# Designing a nanobody against an Azospirillum histidine kinase

The target is a histidine kinase from Azospirillum, possibly a single domain of it: MILMSADNPAGRKLEDLLPQIAGEVEAKTLKIAADPRPVARRVAENNARIVKLLEEAETLQRASLEALASIGPDEGPLGAPRIGSAA

The starting nanobody, numbered sequentially along its chain, is: QVQLQESGGGLVQPGGSLRLSCAASGSISSIRSMGWYRQAPGKQRELVAAILRRGFIIYADSVKGRFTISRDNAKNTVYLQMNSLKPEDTAVYYCTAWFLSAALLYWGQGTQVTVSS

Predicted complex (target, then binder):
């Protein structure tokens, strides 16, 4: 289990992981960016799109965190959830 | 359109040092990363070092521990400090800027680094 949760309180926060993964994809892309072969160009183009998608995912995650902050403080993975079933 | 202005190349003895600079101007707001590639005679261009917008740094294995890339954001300038230079570091060094939207590198004109006795 990778993400922080009640079942994995030592896990990683999604808003921290997404930019790290995007940076690693970008780093891999720069290593092939000077290769003119069509396969290398296609991979670089796909990777650039992957980086953009990861940044969009980060934006959504941070928007959710802001929404949660509007209804109460973050009590951590072991604290009371701010949303979800009360029954 | 981005303009890249390189400086700092030259002739140096083995074991010596050089510092390359590259200033970016023009439409710089879309630059995702800046860095350096090099091309030795008869070889393909290879990544030497790059620094990403969020501060991640990449080095080629052959230069780790000897070269240091840094950035001055106020000047939109990247630097490559090259220490313990070896004859195999002889190449034309190109400053580059990478744009995510086009997956393209923009290239400077290149600066010659020659490591020879």
């Amino acid at each position: 289990m990778i993400l922080m949760s009640a079942d994995n309180p030592a896990g990683r926060k999604l808003e921290d992981l997404l930019p790290q993964i995007a940076g690693e994809v970008e780093a891999k892309t720069l290593k092939i960016a000077a290769d003119p072969r069509p396969v290398a160009r296609r991979v670089a183009e796909n990777n650039a799109r992957i980086v953009k998608l990861l940044e969009e995912a980060e934006t959504l995650q941070r928007a959710s965190l802001e929404a949660l902050a509007s209804i109460g403080p973050d009590e951590g993975p072991l604290g009371a959830p701010r949303i979800g079933s009360a029954a | 359109q981005v303009q890249l202005q390189e400086s700092g190349g030259g002739l140096v003895q083995p074991g010596g040092s050089l510092r390359l600079s590259c200033a970016a101007s023009g439409s710089i707001s879309s630059i995702r990363s800046m860095g350096w590639y090099r091309q030795a005679p008869g070889k393909q261009r290879e990544l030497v070092a790059a620094i990403l917008r969020r501060g991640f740094i990449i080095y080629a294995d052959s230069v780790k521990g000897r070269f240091t890339i840094s950035r001055d954001n106020a000047k939109n300038t990247v630097y490559l400090q090259m220490n313990s230079l070896k004859p195999e570091d002889t190449a034309v060094y190109y400053c580059t800027a990478w744009f995510l939207s086009a997956a393209l590198l923009y290239w400077g004109q290149g600066t010659q680094v020659t490591v020879s006795s």

All structures and binding effects described here are computed predictions, not experimental measurements.

1. What does Ser33→Ala/Arg54→Leu/Leu105→Asn do to the starting nanobody? Computed binding goes down, so the start remains the current lead. In CDR2, Arg54 rests on target Pro19 and forms a salt bridge with target Glu58, which leucine cannot do. In CDR3, Leu105 covers target Ala33, while Ser33 in CDR1 only grazes the target. Losing a charge pair and a nonpolar contact may be the cost, but the new design cannot be placed reliably.

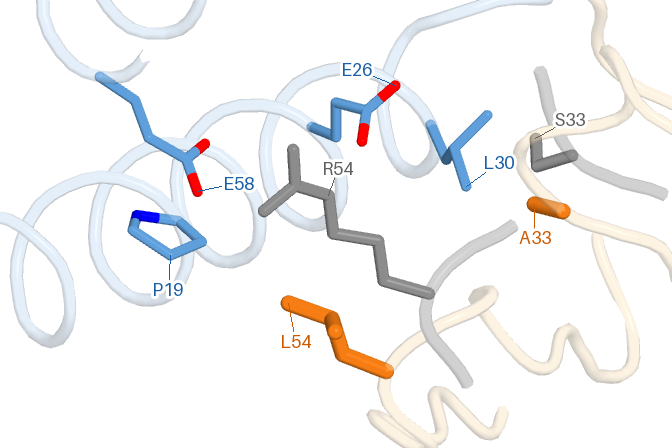
Arg54→Leu and Ser33→Ala near target Pro19, Glu26, Leu30 and Glu58, with old side chains gray, new ones orange and target residues blue. Each close-up shows one of several predicted models, with close polar atoms joined by dashes; the discussion ignores those that don't recur across predictions.

2. How does Leu52→Tyr/Leu100→Val/Leu105→Thr fare? It is predicted to weaken binding greatly and is dropped. The binder's Leu52, in CDR2, lies against target Gly23 and Glu26, and its Leu100, in CDR3, against target Ala48, Val51 and Lys52. Tyrosine might crowd the first site and valine fall short of the second, though there is no dependable structure to check.

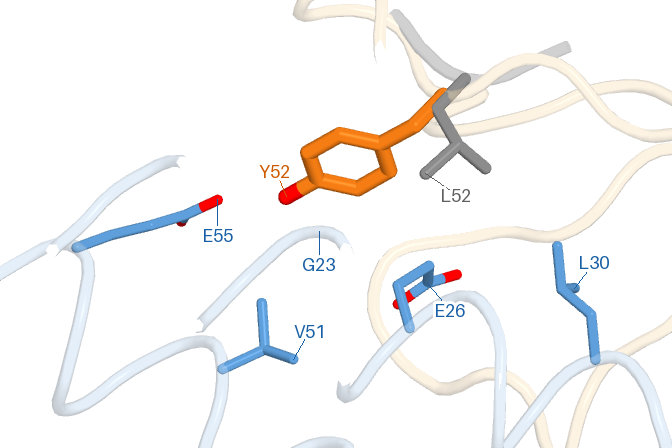
Leu52→Tyr with target Gly23, Glu26 and Leu30.

3. What follows from Trp98→Thr/Leu105→Lys in CDR3? The pair is expected to hurt binding and is not kept. Trp98 spans target Glu26, Thr29, Leu30 and Ala48, whereas threonine only just reaches Leu30. Lysine still meets target Ala33, but the binder's Leu100 loses target Val51 and its framework Trp107 loses target Ala34. A small side chain probably cannot fill the space the indole leaves.

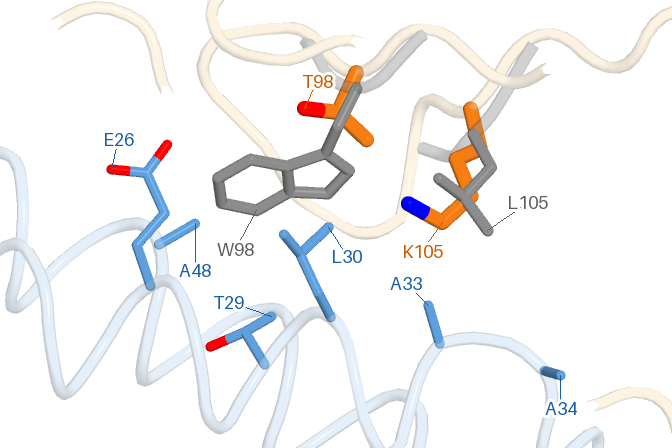
Trp98→Thr and Leu105→Lys with target Glu26, Thr29, Leu30, Ala33 and Ala48.

4. Does Ser30→Ile/Arg32→His in CDR1 help or hurt? It is predicted to destabilize the complex, and the current lead stands. Arg32 forms salt bridges with target Glu26 and Glu55, and histidine, usually neutral, makes hydrogen bonds to them instead. Binder position 30 has no steady contact either way, while the binder's Arg54 slips off target Pro19. Weaker charge attraction may contribute, but the two replacements cannot be separated here.

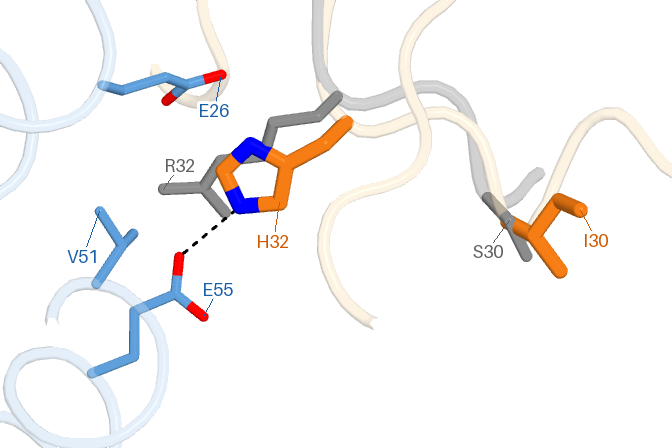
Arg32→His and Ser30→Ile with target Glu26, Val51 and Glu55.

5. What about the aromatic pair Leu100→Tyr/Leu105→Phe? Computed binding goes down, so both leucines stay. Tyrosine gains a hydrogen bond to target Glu55 but gives up the packing on Ala48, Val51 and Lys52. Phenylalanine reaches target Thr29 and Leu30 as well as Ala33. In the framework, Tyr37 shifts from target Ala34 to Ala33, and Leu47 loses target Leu30. The new contacts apparently do not repay the lost packing.

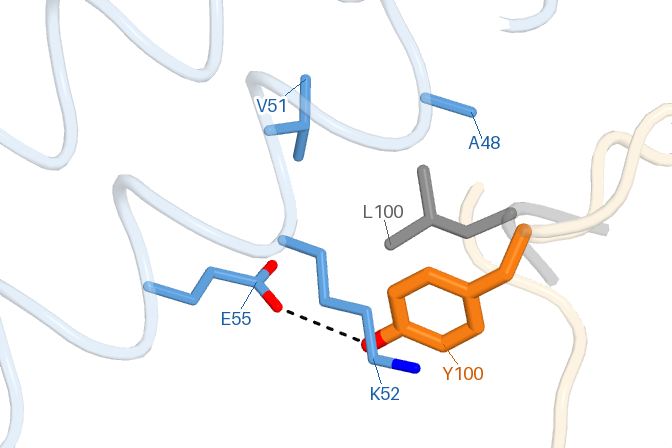
Leu100→Tyr with target Ala48, Val51, Lys52 and Glu55.

6. How does Arg32→His/Arg54→Asn compare with the current lead? Computed binding is about unchanged, and the design is not adopted. His32 hydrogen-bonds to target Glu26 and Glu55 and leans on the latter. Asn54 trades arginine's contacts for a hydrogen bond to the backbone of target Pro19, and the binder's Ser33 gains one to target Glu26. These bonds seem to offset the lost salt bridges, suggesting that neither arginine is indispensable.

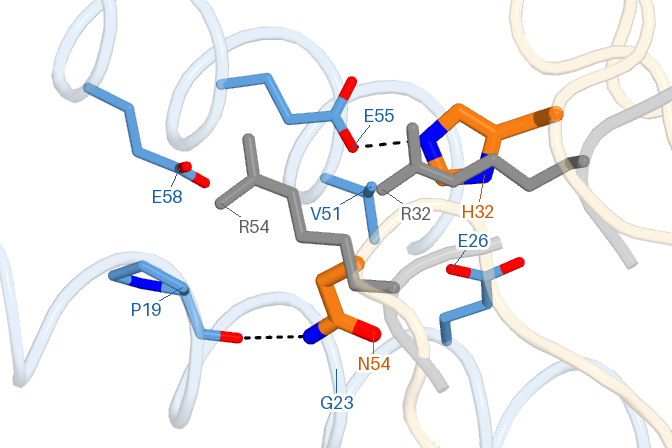
Arg32→His and Arg54→Asn with target Pro19, Glu26, Glu55 and Glu58.

7. What is the effect of Leu52→Lys/Leu105→Ile? It is predicted to weaken binding and is set aside. Lysine could in principle pair with target Glu26, but leucine's packing against Gly23 and Glu26 may leave too little water around a charge. Isoleucine also changes the shape presented to target Ala33. Both ideas are tentative, since the modelled arrangement is uncertain.

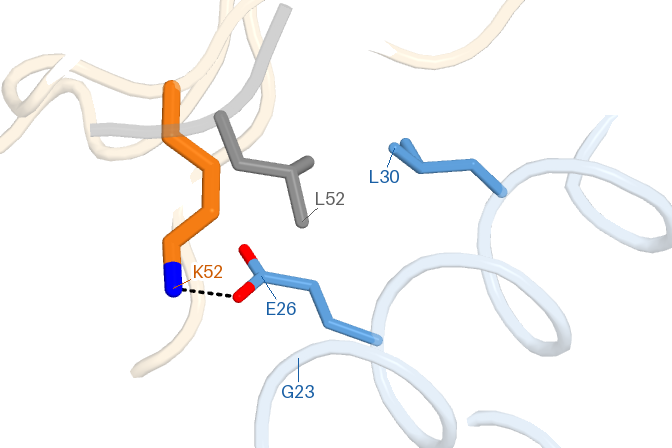
Leu52→Lys with target Gly23, Glu26 and Leu30.

8. Which way does Arg54→Ile/Leu105→Met move the prediction? Computed binding goes down, leaving the current lead in place. Isoleucine can neither pair with target Glu58 nor offer a side-chain hydrogen bond as asparagine does, and methionine is more flexible than the leucine on target Ala33. No trustworthy complex emerges to show which matters.

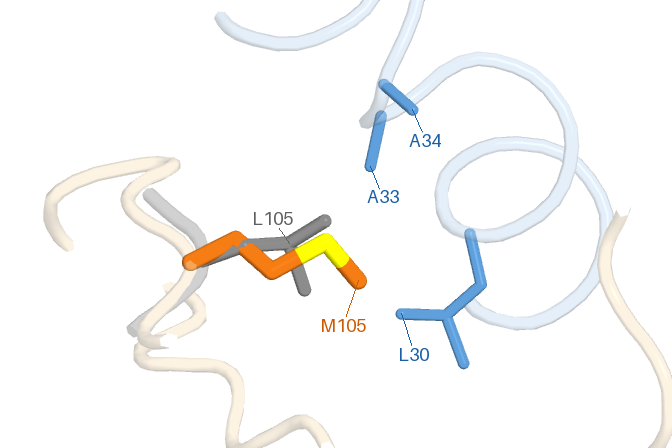
Leu105→Met with target Leu30, Ala33 and Ala34.

9. What happens with Leu52→Arg/Phe56→Leu/Leu100→Trp? The combination is expected to hurt binding and is discarded. Phe56, in CDR2, lies across target Pro19, Gln20 and Gly23, and both original leucines sit against target helices. Arginine and tryptophan may be too bulky for those leucine sites, although the nanobody's position is unresolved.

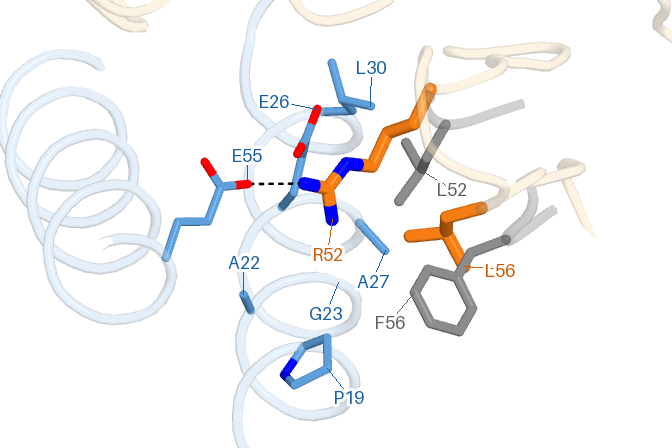
Leu52→Arg and Phe56→Leu with target Pro19, Gly23, Glu26 and Ala27.

10. How does the complex respond to Arg53→Met/Phe56→Ser/Ile58→Val, all in CDR2? Computed binding goes up, and this design becomes the current lead. Position 53 has no steady contact before or after, serine gives up phenylalanine's packing, and valine keeps target Ala27 but loses Leu30. Elsewhere, the binder's Trp98 gains target Ala33 while losing Glu26 and Ala48, its Leu105 gains target Ala34, and its Arg54 leaves target Pro19. Smaller side chains may let CDR3 settle toward Ala33 and Ala34, but the contacts do not clearly explain the gain.

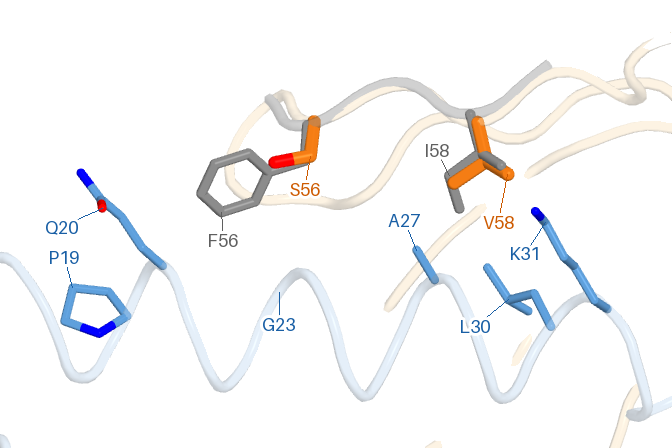
Ile58→Val and Phe56→Ser with target Pro19, Gln20, Gly23, Ala27 and Leu30.

11. What does Ala50→Ile/Val58→Met/Leu105→Met do to this lead? It is predicted to destabilize the complex severely and is rejected. In CDR2, Ala50 just brushes target Leu30 and Val58 sits on target Ala27, while Leu105 now covers target Ala33 and Ala34. Larger residues at 50 and 58 could hold the helix away, an inference made without a reliable structure.

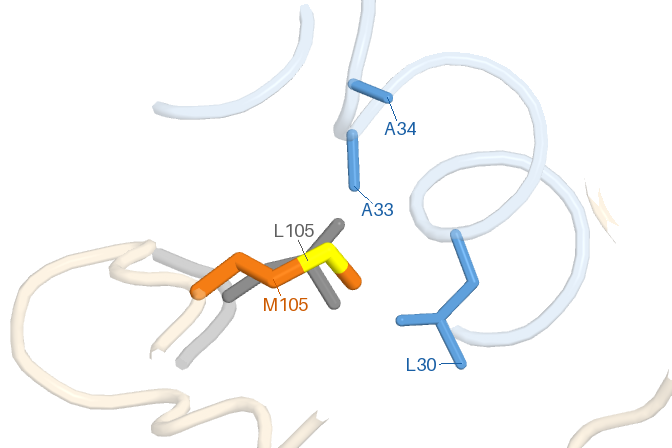
Leu105→Met with target Leu30, Ala33 and Ala34.

12. And Arg32→Tyr/Leu52→Lys? Computed binding goes down sharply, so neither replacement is kept. Both original residues press on target Glu26, and Arg32 also forms salt bridges with it and target Glu55. Changing both may disrupt the fit around these acids, though where the new side chains land is unclear.

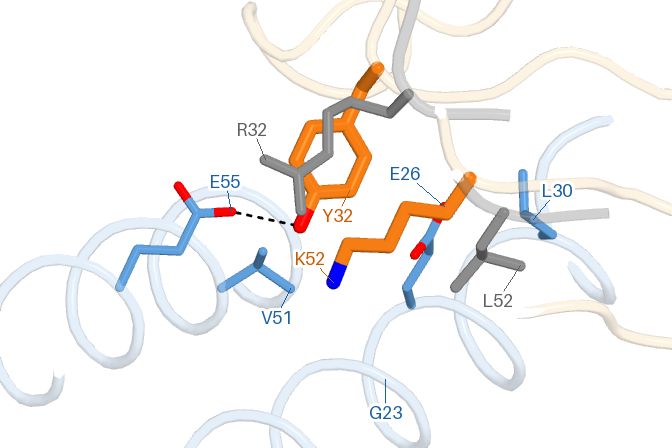
Arg32→Tyr and Leu52→Lys with target Gly23, Glu26 and Glu55.

13. What comes of Arg32→Pro/Leu52→Ile/Leu105→Phe? It is expected to hurt binding a great deal, and the current lead holds. Proline offers no polar partner to target Glu26 or Glu55 and restricts the CDR1 backbone. The other replacements stay hydrophobic but alter the shapes facing target Gly23, Ala33 and Ala34. With no convincing model of the complex, any of them could be responsible.

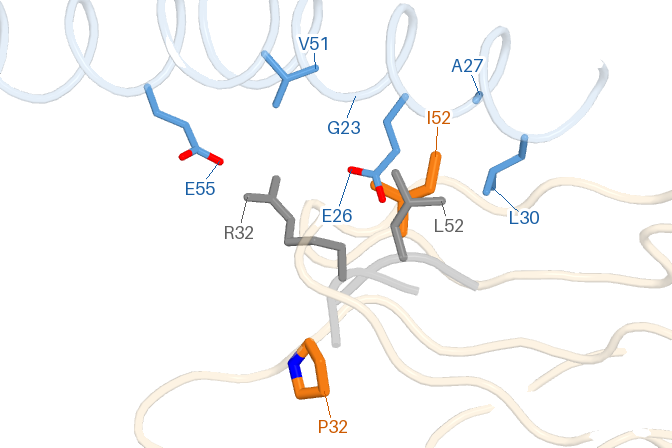
Leu52→Ile and Arg32→Pro with target Gly23, Glu26 and Glu55.

14. Where does Met34→Arg/Met53→Lys/Leu104→Gln take the design? It is predicted to strengthen binding and becomes the current lead. Binder positions 34, in CDR1, and 53 make no lasting target contact in either form, and 104, in CDR3, only skims target Arg41. The binder's Trp98 gains a hydrogen bond to target Glu26. The benefit may be indirect, as the replaced residues' own contacts do not account for it.

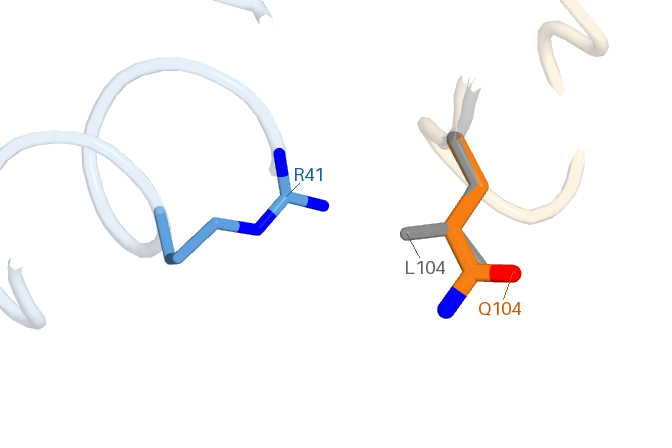
Leu104→Gln with target Arg41.

15. How does Trp98→Met/Ser101→Ala/Ala103→Gly in CDR3 turn out? Computed binding goes down, and the design is dropped. Methionine keeps target Thr29 and Leu30 but loses Ala33 and Glu26, including the hydrogen bond. Position 101 loses its backbone hydrogen bond to target Lys52, while glycine retains one to target Arg41 but no longer covers Glu45. The binder's Ser33 gains target Leu30, but its Arg32 and Leu105 lose some packing. As in design 3, the result suggests that the broad indole is hard to replace.

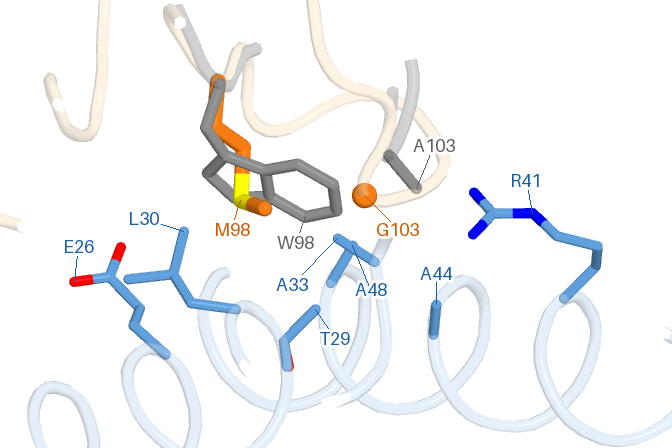
Trp98→Met and Ala103→Gly with target Glu26, Thr29, Leu30, Ala33 and Arg41.

16. What does Arg32→His/Lys53→Pro do? It is predicted to stabilize the complex and becomes the current lead. His32 exchanges the salt bridges for hydrogen bonds to target Glu26 and Glu55 and rests against Glu55, while Pro53 lightly touches both. Target Glu26 gains a hydrogen bond from the binder's Ser33 and loses the one from Trp98. The binder's Arg54 comes near target Arg62, a possible repulsion. Histidine at 32 accompanies a loss, a tie and a gain, so its partners probably matter: proline may stiffen CDR2, and the Ser33 bond appears only in the tie and the gain.

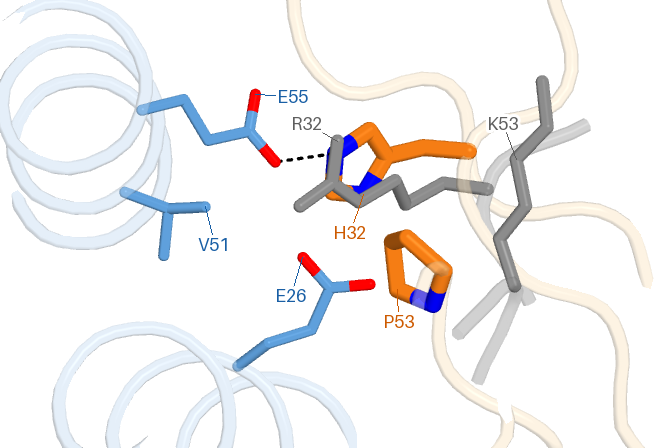
Arg32→His and Lys53→Pro with target Glu26, Val51 and Glu55.

Design 16 is the best overall, carrying Arg32→His/Met34→Arg/Arg53→Pro/Phe56→Ser/Ile58→Val/Leu104→Gln relative to the start. Its computed binding is far stronger than the start's, and its interface is modelled with moderate confidence. Its sequence is: QVQLQESGGGLVQPGGSLRLSCAASGSISSIHSRGWYRQAPGKQRELVAAILPRGSIVYADSVKGRFTISRDNAKNTVYLQMNSLKPEDTAVYYCTAWFLSAAQLYWGQGTQVTVSS

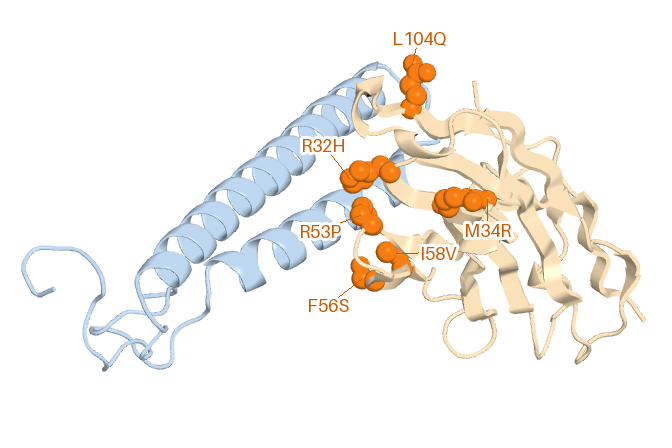
The whole final complex, with the target pale blue, the binder pale orange and side chains that differ from the start as orange spheres.

Against this target, the predictions favor a closely fitted hydrophobic surface: Trp98 on target Thr29, Leu30 and Ala33; Leu52 on target Gly23 and Glu26; Leu100 on target Ala48, Val51 and Lys52; and Leu105 on target Ala33 and Ala34. Framework Tyr37, Leu47 and Trp107 extend this surface, and the binder's Ala103 meets target Arg41 and Glu45.

They also favor polar partners for the target's acids, with His32 and Ser33 at target Glu26, His32 at Glu55 and Arg54 at Glu58. Arginine serves at 32 as well, but hydrogen bonding can stand in for charge in a suitable setting. Small residues suffice at binder positions 56 and 58, and proline is accommodated at 53.

The predictions argue against shrinking Trp98, adding bulk at 50 and 58, placing tyrosine or proline at 32, making 54 nonpolar, or exchanging the leucines at 52, 100 and 105, even for other hydrophobic residues. Because every design combines replacements, these preferences are inferred from patterns rather than isolated effects.